Student: The target is Norphogenetic protein, from Escherichia coli.
Target sequence: MVAEGQKKVYPDLSIDLACGGYHGMRIEMKHGRNRLTPEQLVWMTRLTEAGYYCFEARSAAEAIKAITEYVCLD
Starting design of the binder: RSPKFSKEDREALEEAIEAAEKNPEAFKKALDQILKSAEEMEKEEDEEQVEVAKFLKEFAELMKEWIEEQQ

Folding the sequences together gives this model.
């Protein structure tokens, strides 16, 4: 069934707060040397073009730091 | 079981506390959304995603409690 599988290509974390001229933030969690799949890259590109700040994080701490910096944008 | 508490983890927490002091309402909204996303991540079969989700939930819950205590 595809419904829950569709979420696996959409970024893991969504922050729907407008900061720094962006509509929000989208974060994909990657582990080790794993890279974005072509489908994930398409989604990240579309979100960037739509005005979202997209970030690829390799750890929870990295994601937290990125979100912290994002919400501090003017 | 507590995950390792790295230097990177400490730095992230310190930066989050500073941000929460400057703009607690915006940061609180971000924490709620982190918690929602982490609850969905915790349902995944990928063990590394579940581990990240648990860390994010604990972080979000602690920071929300801390912000509420400052009010």
């Amino acid at each position: 069934m595809v419904a829950e599988g569709q979420k696996k290509v959409y970024p893991d974390l969504s922050i729907d707060l407008a900061c720094g001229g962006y509509h929000g933030m989208r974060i994909e969690m990657k582990h080790g040397r794993n890279r974005l799949t072509p489908e994930q890259l398409v989604w990240m590109t579309r979100l960037t073009e739509a005005g979202y700040y997209c970030f690829e994080a390799r750890s929870a701490a990295e994601a937290i730091k990125a979100i912290t910096e994002y919400v501090c944008l003017d | 079981r507590s995950p390792k508490f790295s230097k990177e983890d400490r730095e992230a927490l310190e930066e989050a506390i500073e941000a929460a002091e400057k703009n607690p309402e915006a940061f609180k909204k971000a924490l709620d959304q982190i918690l929602k996303s982490a609850e969905e991540m915790e349902k995944e079969e990928d063990e590394e995603q579940v581990e990240v989700a648990k860390f994010l939930k604990e972080f979000a819950e602690l920071m929300k409690e801390w912000i509420e205590e400052q009010q």
The structures here are modelled, and each outcome comes from predicted interface scores, not from measured affinity.

Student: Trial 1 makes three replacements in the starting design: Q33P in helix 2, plus E48Y and F59L in helix 3. Keep or toss, binding-wise?

Tutor: Toss; binding is predicted to worsen. In the parent, binder Q33 touches target I15 and D16 and hydrogen-bonds to the backbone of D16. P33 has no side-chain group to make that bond and only meets L17, which may be part of the cost. Y48 gains contacts with target M29 and the R58–S59 backbone, and L59 still reaches I64, but E11 loses its salt bridge with K65. The starting design remains the parent.

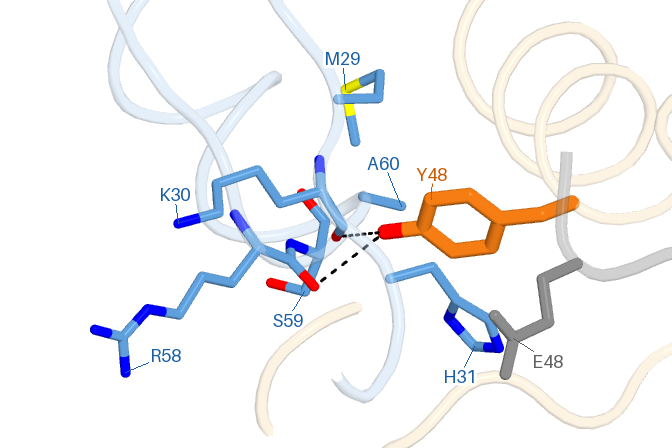
Close-up of E48Y, with the old side chain in gray, the new one in orange and target residues, including M29, H31, R58 and S59, in blue. Only one of the repeated predictions is pictured each time, with dashes for its possible hydrogen bonds; the description keeps to bonds found in a majority of the models.

Student: Trial 2 pairs S37V in helix 2 with Q49M in helix 3. Does this variant gain or lose affinity compared with the parent?

Tutor: It loses affinity, by a wide margin in the prediction. S37 rests against target L13, and Q49 hydrogen-bonds to D12 and H31. The model settles on no reliable pose for the variant, so there are no new contacts to read. Methionine cannot replace Q49's hydrogen bonds, a plausible contributor, though the two edits can't be separated. The parent is unchanged.

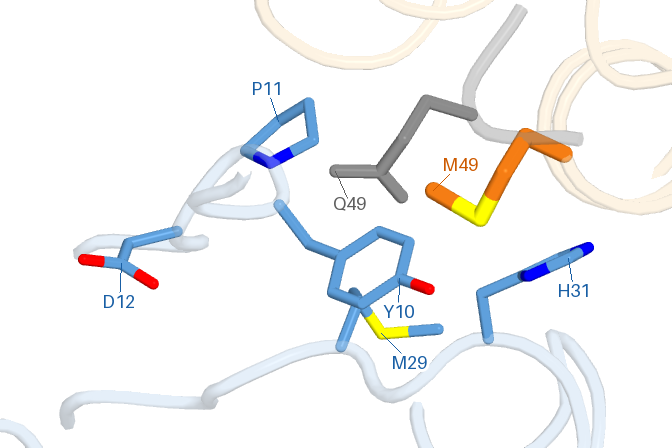
Close-up of Q49M, with target residues Y10, P11, D12, M29 and H31.

Student: Trial 3 combines A30G in helix 2 with F59L in helix 3. Which describes it better: a stronger binder than the parent, or a weaker one?

Tutor: A weaker one, and the predicted drop is large. A30 only grazes target I15, L17, I67 and V71, while F59 lies against I64. Again no dependable pose emerges. Glycine tends to loosen helices, which may matter here, but F59L came along too. The parent stays.

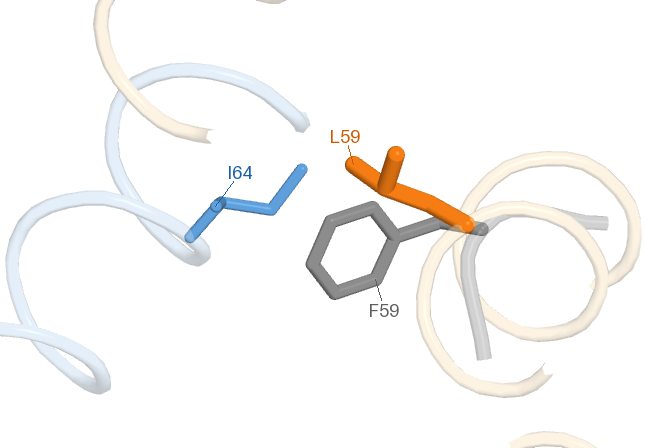
Close-up of F59L beside target I64.

Student: Trial 4 changes three neighbours in helix 3: V52L, F55D and L56W. Keep or toss?

Tutor: Toss; predicted binding worsens. W56 actually touches more of the target than L56 did, reaching M29, A63, I64 and I67 as well as L13. But L52 keeps M29 and loses A60, and D55 loses the contacts F55 made with A60 and I64. A likely reason is that D55 puts a charge where the target offers greasy side chains. The parent stays.

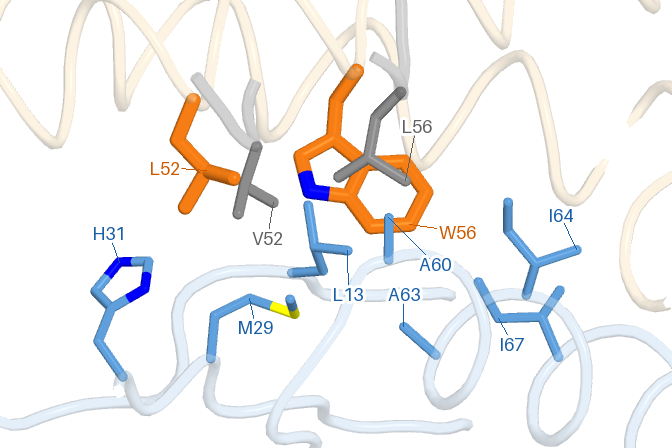
Close-up of L56W and V52L, with target residues L13, M29, H31, A60, A63, I64 and I67.

Student: Trial 5 makes E8Y in helix 1, I34W in helix 2 and F59N in helix 3. Does it gain or lose affinity?

Tutor: It is predicted to lose a great deal. E8 sits at the edge, brushing target S59, A61 and K65; I34 rests on I67 and F59 on I64. The variant has no trustworthy pose. N59 swaps a greasy ring for a polar group beside I64, which probably doesn't help, but any of the three could be to blame. The parent holds.

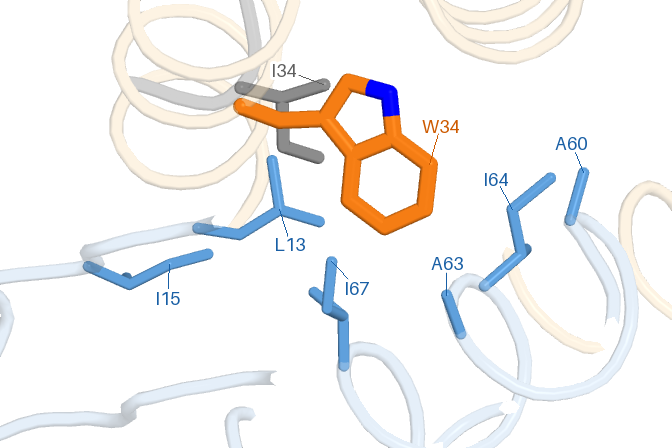
Close-up of I34W, with target residues L13, I15, A60, A63, I64 and I67.

Student: Trial 6 has two replacements in helix 2, Q33A and S37K. Stronger than the parent, or weaker?

Tutor: Weaker, with a large predicted loss. The parent's Q33 bonds to the backbone of target D16, and S37 touches L13. Alanine has no polar group to keep that bond, a reasonable suspect. With no reliable pose, K37's share can't be judged. The parent stays.

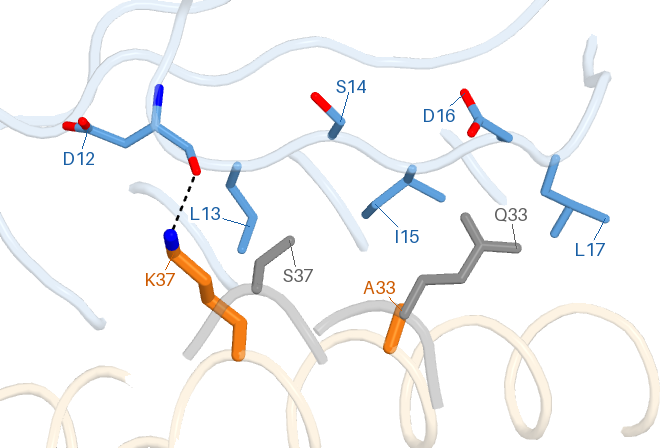
Close-up of Q33A and S37K, with target residues D12, L13, S14, I15, D16 and L17.

Student: Trial 7 uses small polar residues: Q33S and S37N in helix 2, and Q49T in helix 3. Keep or toss?

Tutor: Toss; binding is expected to worsen. Yet S33 keeps its bond to the D16 backbone, and N37 adds one to the backbone of S14 while still touching L13. What goes is Q33's packing against D16 and Q49's bond to D12, though T49 keeps H31. Shorter side chains at 33 and 49 may simply reach less. The parent is unchanged.

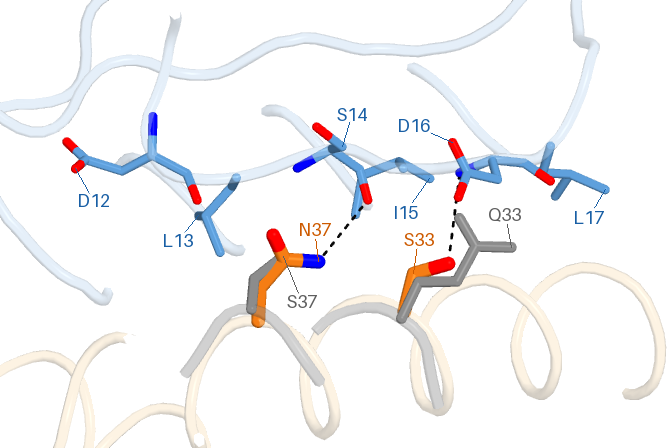
Close-up of Q33S and S37N, with target residues D12, L13, S14, I15, D16 and L17.

Student: Trial 8 makes E15L in helix 1, with F27Y and Q33I in helix 2. Does it gain or lose affinity?

Tutor: It loses affinity, by prediction. L15 removes a negative charge near target E69 and gains contacts with K65, T68 and E69. Y27 keeps F27's contacts with T68 and V71 and adds a hydrogen bond to T68. I33, however, touches I15 and L17 without the D16 backbone bond, and that lost polar contact may outweigh the gains. Contacts from K29 to L17 and S37 to L13 also vanish. The parent stays.

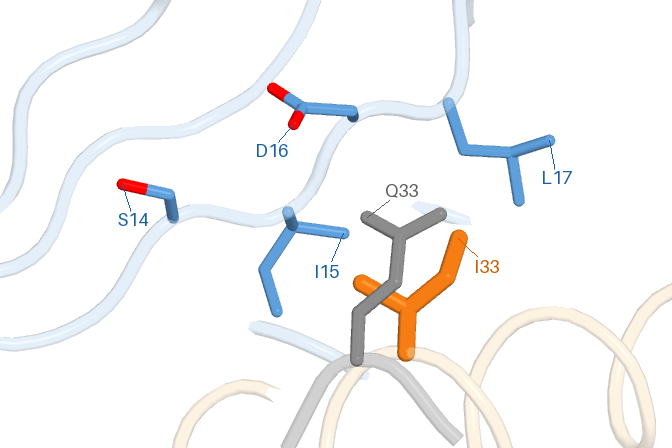
Close-up of Q33I, with target residues S14, I15, D16 and L17.

Student: Trial 9 tries E8Y in helix 1, Q33R in helix 2 and E48D in helix 3. Stronger or weaker?

Tutor: Much weaker, according to the prediction. E48 lies against target H31; D48 keeps the charge but is shorter, so it may not reach as well. R33 replaces the glutamine that bonds to the D16 backbone. No dependable pose forms, so the contacts can't say which edit does the damage. The parent stays.

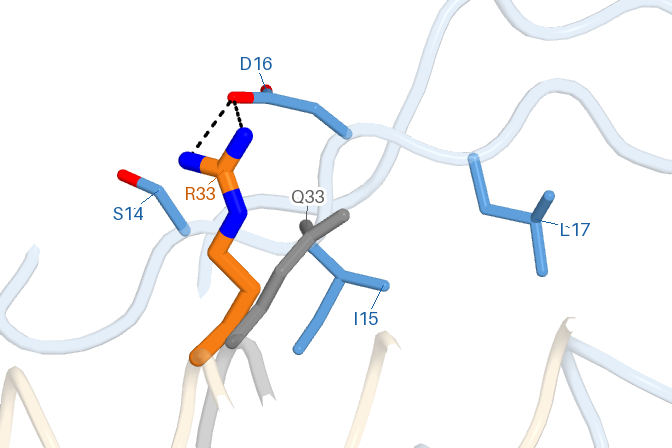
Close-up of Q33R, with target residues S14, I15, D16 and L17.

Student: Trial 10 makes A19L in helix 1, plus Q33M and I34V in helix 2. Keep or toss?

Tutor: Toss; predicted binding worsens sharply. The binder shifts on the target. L19 gains contacts with K65, T68 and E69, but M33 loses the D16 backbone bond, V34 only grazes I64 and I67, and E11 loses its salt bridge with K65. One possible reason is that the bulkier L19 pushes helix 1 out of place. The parent stays.

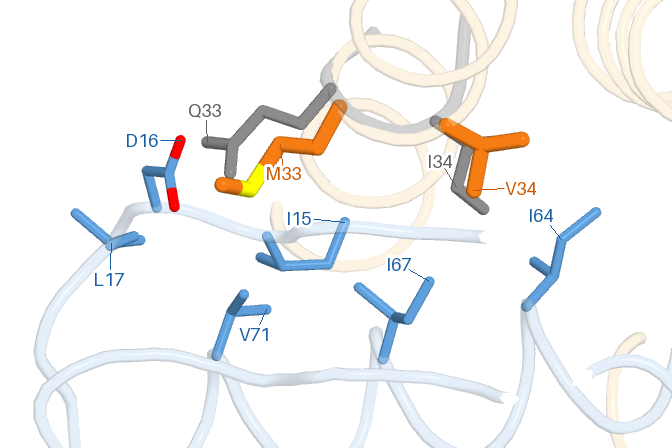
Close-up of Q33M and I34V, with the old binder laid onto the new pose and target residues I15, D16, L17, I64, I67 and V71.

Student: Trial 11 pairs N23Y, in the loop between helices 1 and 2, with V52T in helix 3. Does it gain or lose affinity?

Tutor: It is predicted to gain affinity. N23 had no steady contact, whereas Y23 lies against target C72. T52 keeps V52's contacts with M29 and A60, and E8 now bonds to S59. The new aromatic contact is a plausible source of the gain, though the edits weren't tested apart. Both are carried forward, and this variant becomes the parent.

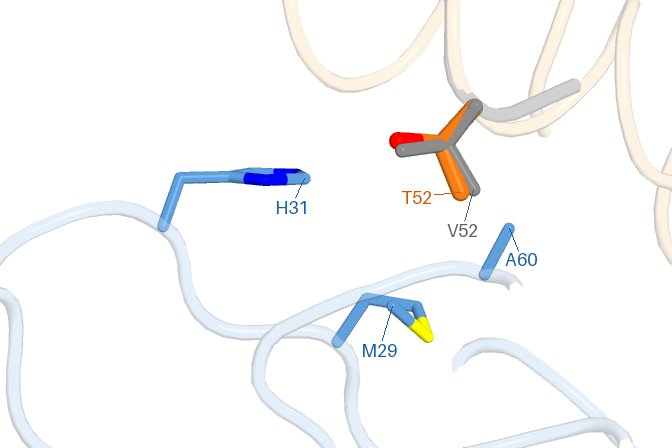
Close-up of V52T, with target residues M29, H31 and A60.

Student: Trial 12 builds on that with R1S in the leading loop, and F27M and S37D in helix 2. Stronger or weaker?

Tutor: A stronger binder, by prediction. Residue 1 touches nothing steadily before or after. M27 keeps V71 but gives up T68. D37 holds what S37 held in this parent: L13 and a hydrogen bond to the S14 backbone. Nearby, Y23 adds V71, A30 adds I15, and Q33 adds a bond to the S14 backbone. Flexible M27 may let its surroundings settle better, but the contacts don't single out one edit. All three carry forward in the new parent.

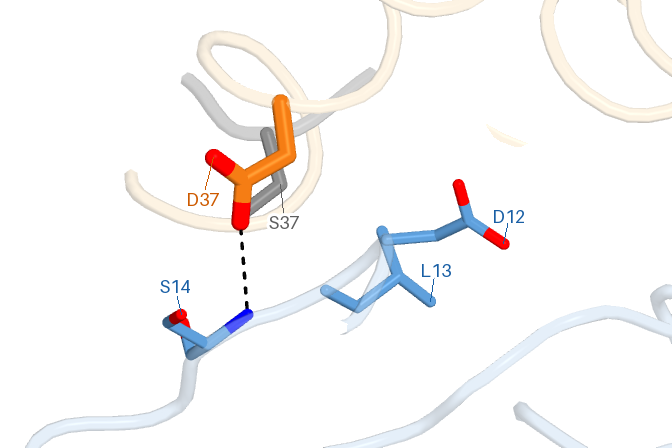
Close-up of S37D, with target residues D12, L13 and S14.

Student: Trial 13 makes E8L in helix 1, with E48D and L56Q in helix 3. Keep or toss?

Tutor: Toss; a large loss is predicted. L56 sits among target L13, A60 and I64, and a polar glutamine suits those greasy neighbours poorly, which may explain part of it. E8 had touched A61, and E48 had touched H31. The variant yields no reliable pose, so the blame stays shared. The parent is unchanged.

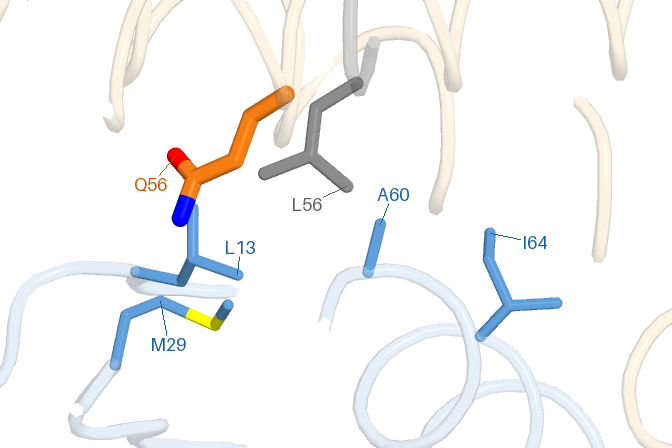
Close-up of L56Q, with target residues L13, M29, A60 and I64.

Student: Trial 14 makes A16L in helix 1, D37Y in helix 2 and E44M in the loop after it. Does it gain or lose affinity?

Tutor: It loses affinity, heavily in the prediction. Y37 spreads over P11, D12, L13 and M29 but drops the bond to the S14 backbone. M44 touches Y10 and gives up E44's salt bridge with K8. Q33 also loses hydrogen bonds to S14 and D16. Lost polar contacts probably outweigh the added greasy ones. The parent stays.

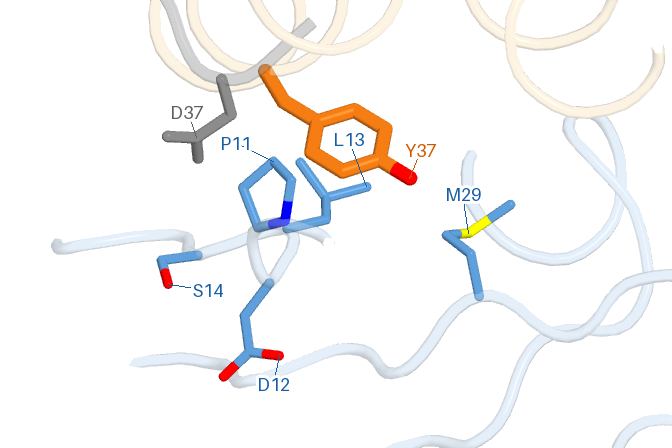
Close-up of D37Y, with target residues P11, D12, L13, S14 and M29.

Student: Trial 15 removes two negative charges, with E8V in helix 1 and E48Q in helix 3. Stronger or weaker?

Tutor: Neither; it is predicted to bind about equally well. V8 loses E8's contact with A61, while Q48 still rests on H31. Similar length may be why Q48 serves as well as glutamate. With no gain, the parent stays.

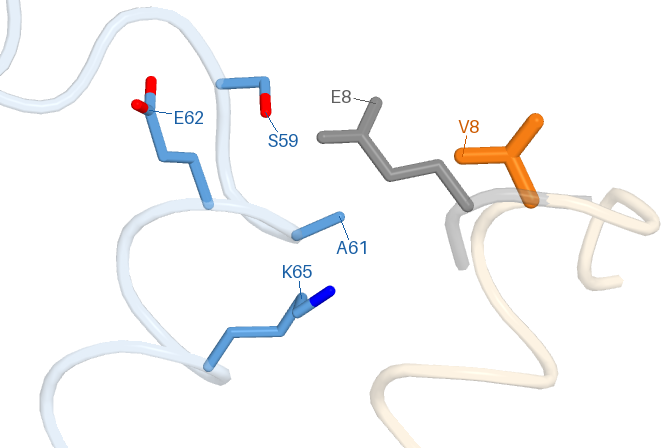
Close-up of E8V, with target residues S59, A61, E62 and K65.

Student: Trial 16 makes A16G in helix 1, Q33N in helix 2 and Q49T in helix 3. Keep or toss?

Tutor: Either; predicted binding is about the same. N33 keeps I15 and the D16 backbone bond but loses the one to S14. T49 only grazes H31, losing its bonds to D12 and H31. Meanwhile M27 gains T68, and F59 gains A60 and A61, which may compensate. The parent stays.

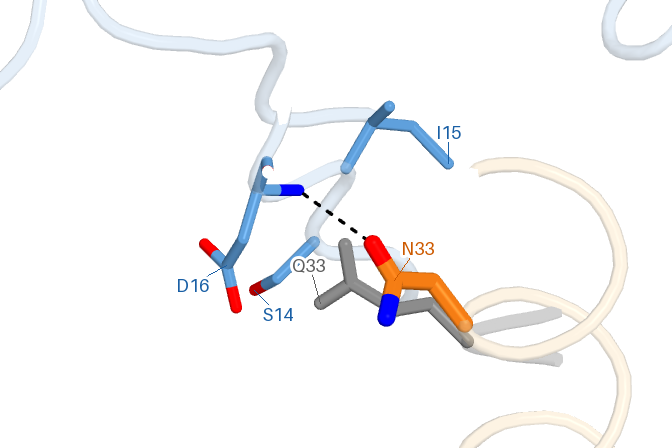
Close-up of Q33N, with target residues S14, I15 and D16.

Student: Trial 17 puts leucine at two places: A12L in helix 1 and D37L in helix 2. Does it gain or lose affinity?

Tutor: It is predicted to lose affinity by a wide margin. L12 touches the same A61, I64 and K65 as A12, so the contacts don't show a fault there. L37 keeps L13 but cannot bond to the S14 backbone, a likelier weakness. The salt bridge to K65 passes from E11 to E15. The parent stays.

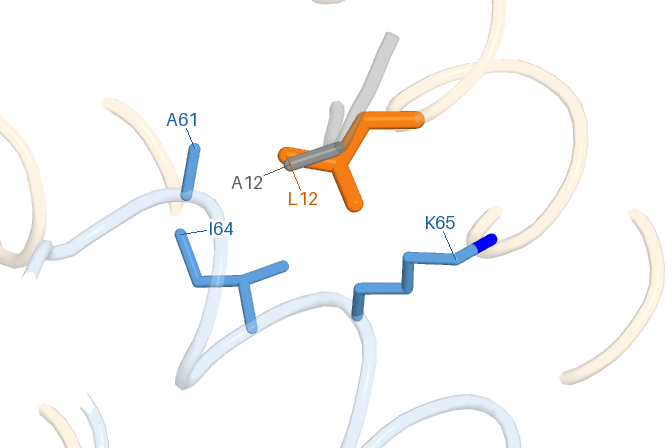
Close-up of A12L, with target residues A61, I64 and K65.

Student: Which design ends up best?

Tutor: The one from trial 12, carrying N23Y, V52T, R1S, F27M and S37D. It is predicted to be far better than the starting design.
Final design: SSPKFSKEDREALEEAIEAAEKYPEAMKKALDQILKDAEEMEKEEDEEQVETAKFLKEFAELMKEWIEEQQ

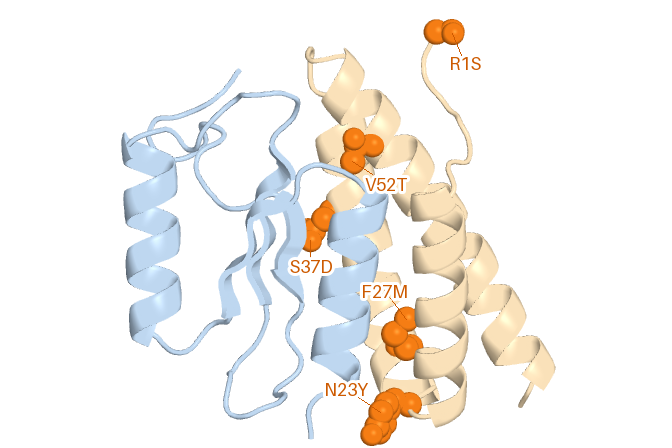
The whole final complex, with the target in pale blue, the binder in pale orange and the side chains that differ from the start as orange spheres.

Student: So what does this target want from a binder?

Tutor: The predictions favor a greasy ridge on helix 3: F55, L56 and F59 against target L13, A60 and I64. Polar or charged replacements there appear only in losing trials, but so do L59 and W56, so greasiness alone isn't enough. At 52, threonine is in a winning set and leucine in a losing one.

Helix 2 needs polar side chains facing the target's L13–D16 strand. Position 33 favors glutamine, with asparagine tolerated; greasy replacements and arginine all sit in losing sets. Position 37 favors serine or, better, aspartate, while V, K, Y and L all accompany large losses. I34 is best left alone beside I67.

Near V71 and C72, tyrosine at 23 and methionine at 27 look favorable. Keep acids near K65 and K8, and avoid leucine at 12, 16 or 19, where small residues fare better. Positions 8 and 48 tolerate valine and glutamine, but aspartate at 48 fails in both its trials. Nearly all of this comes from combined edits, so treat each position as a lead to test alone.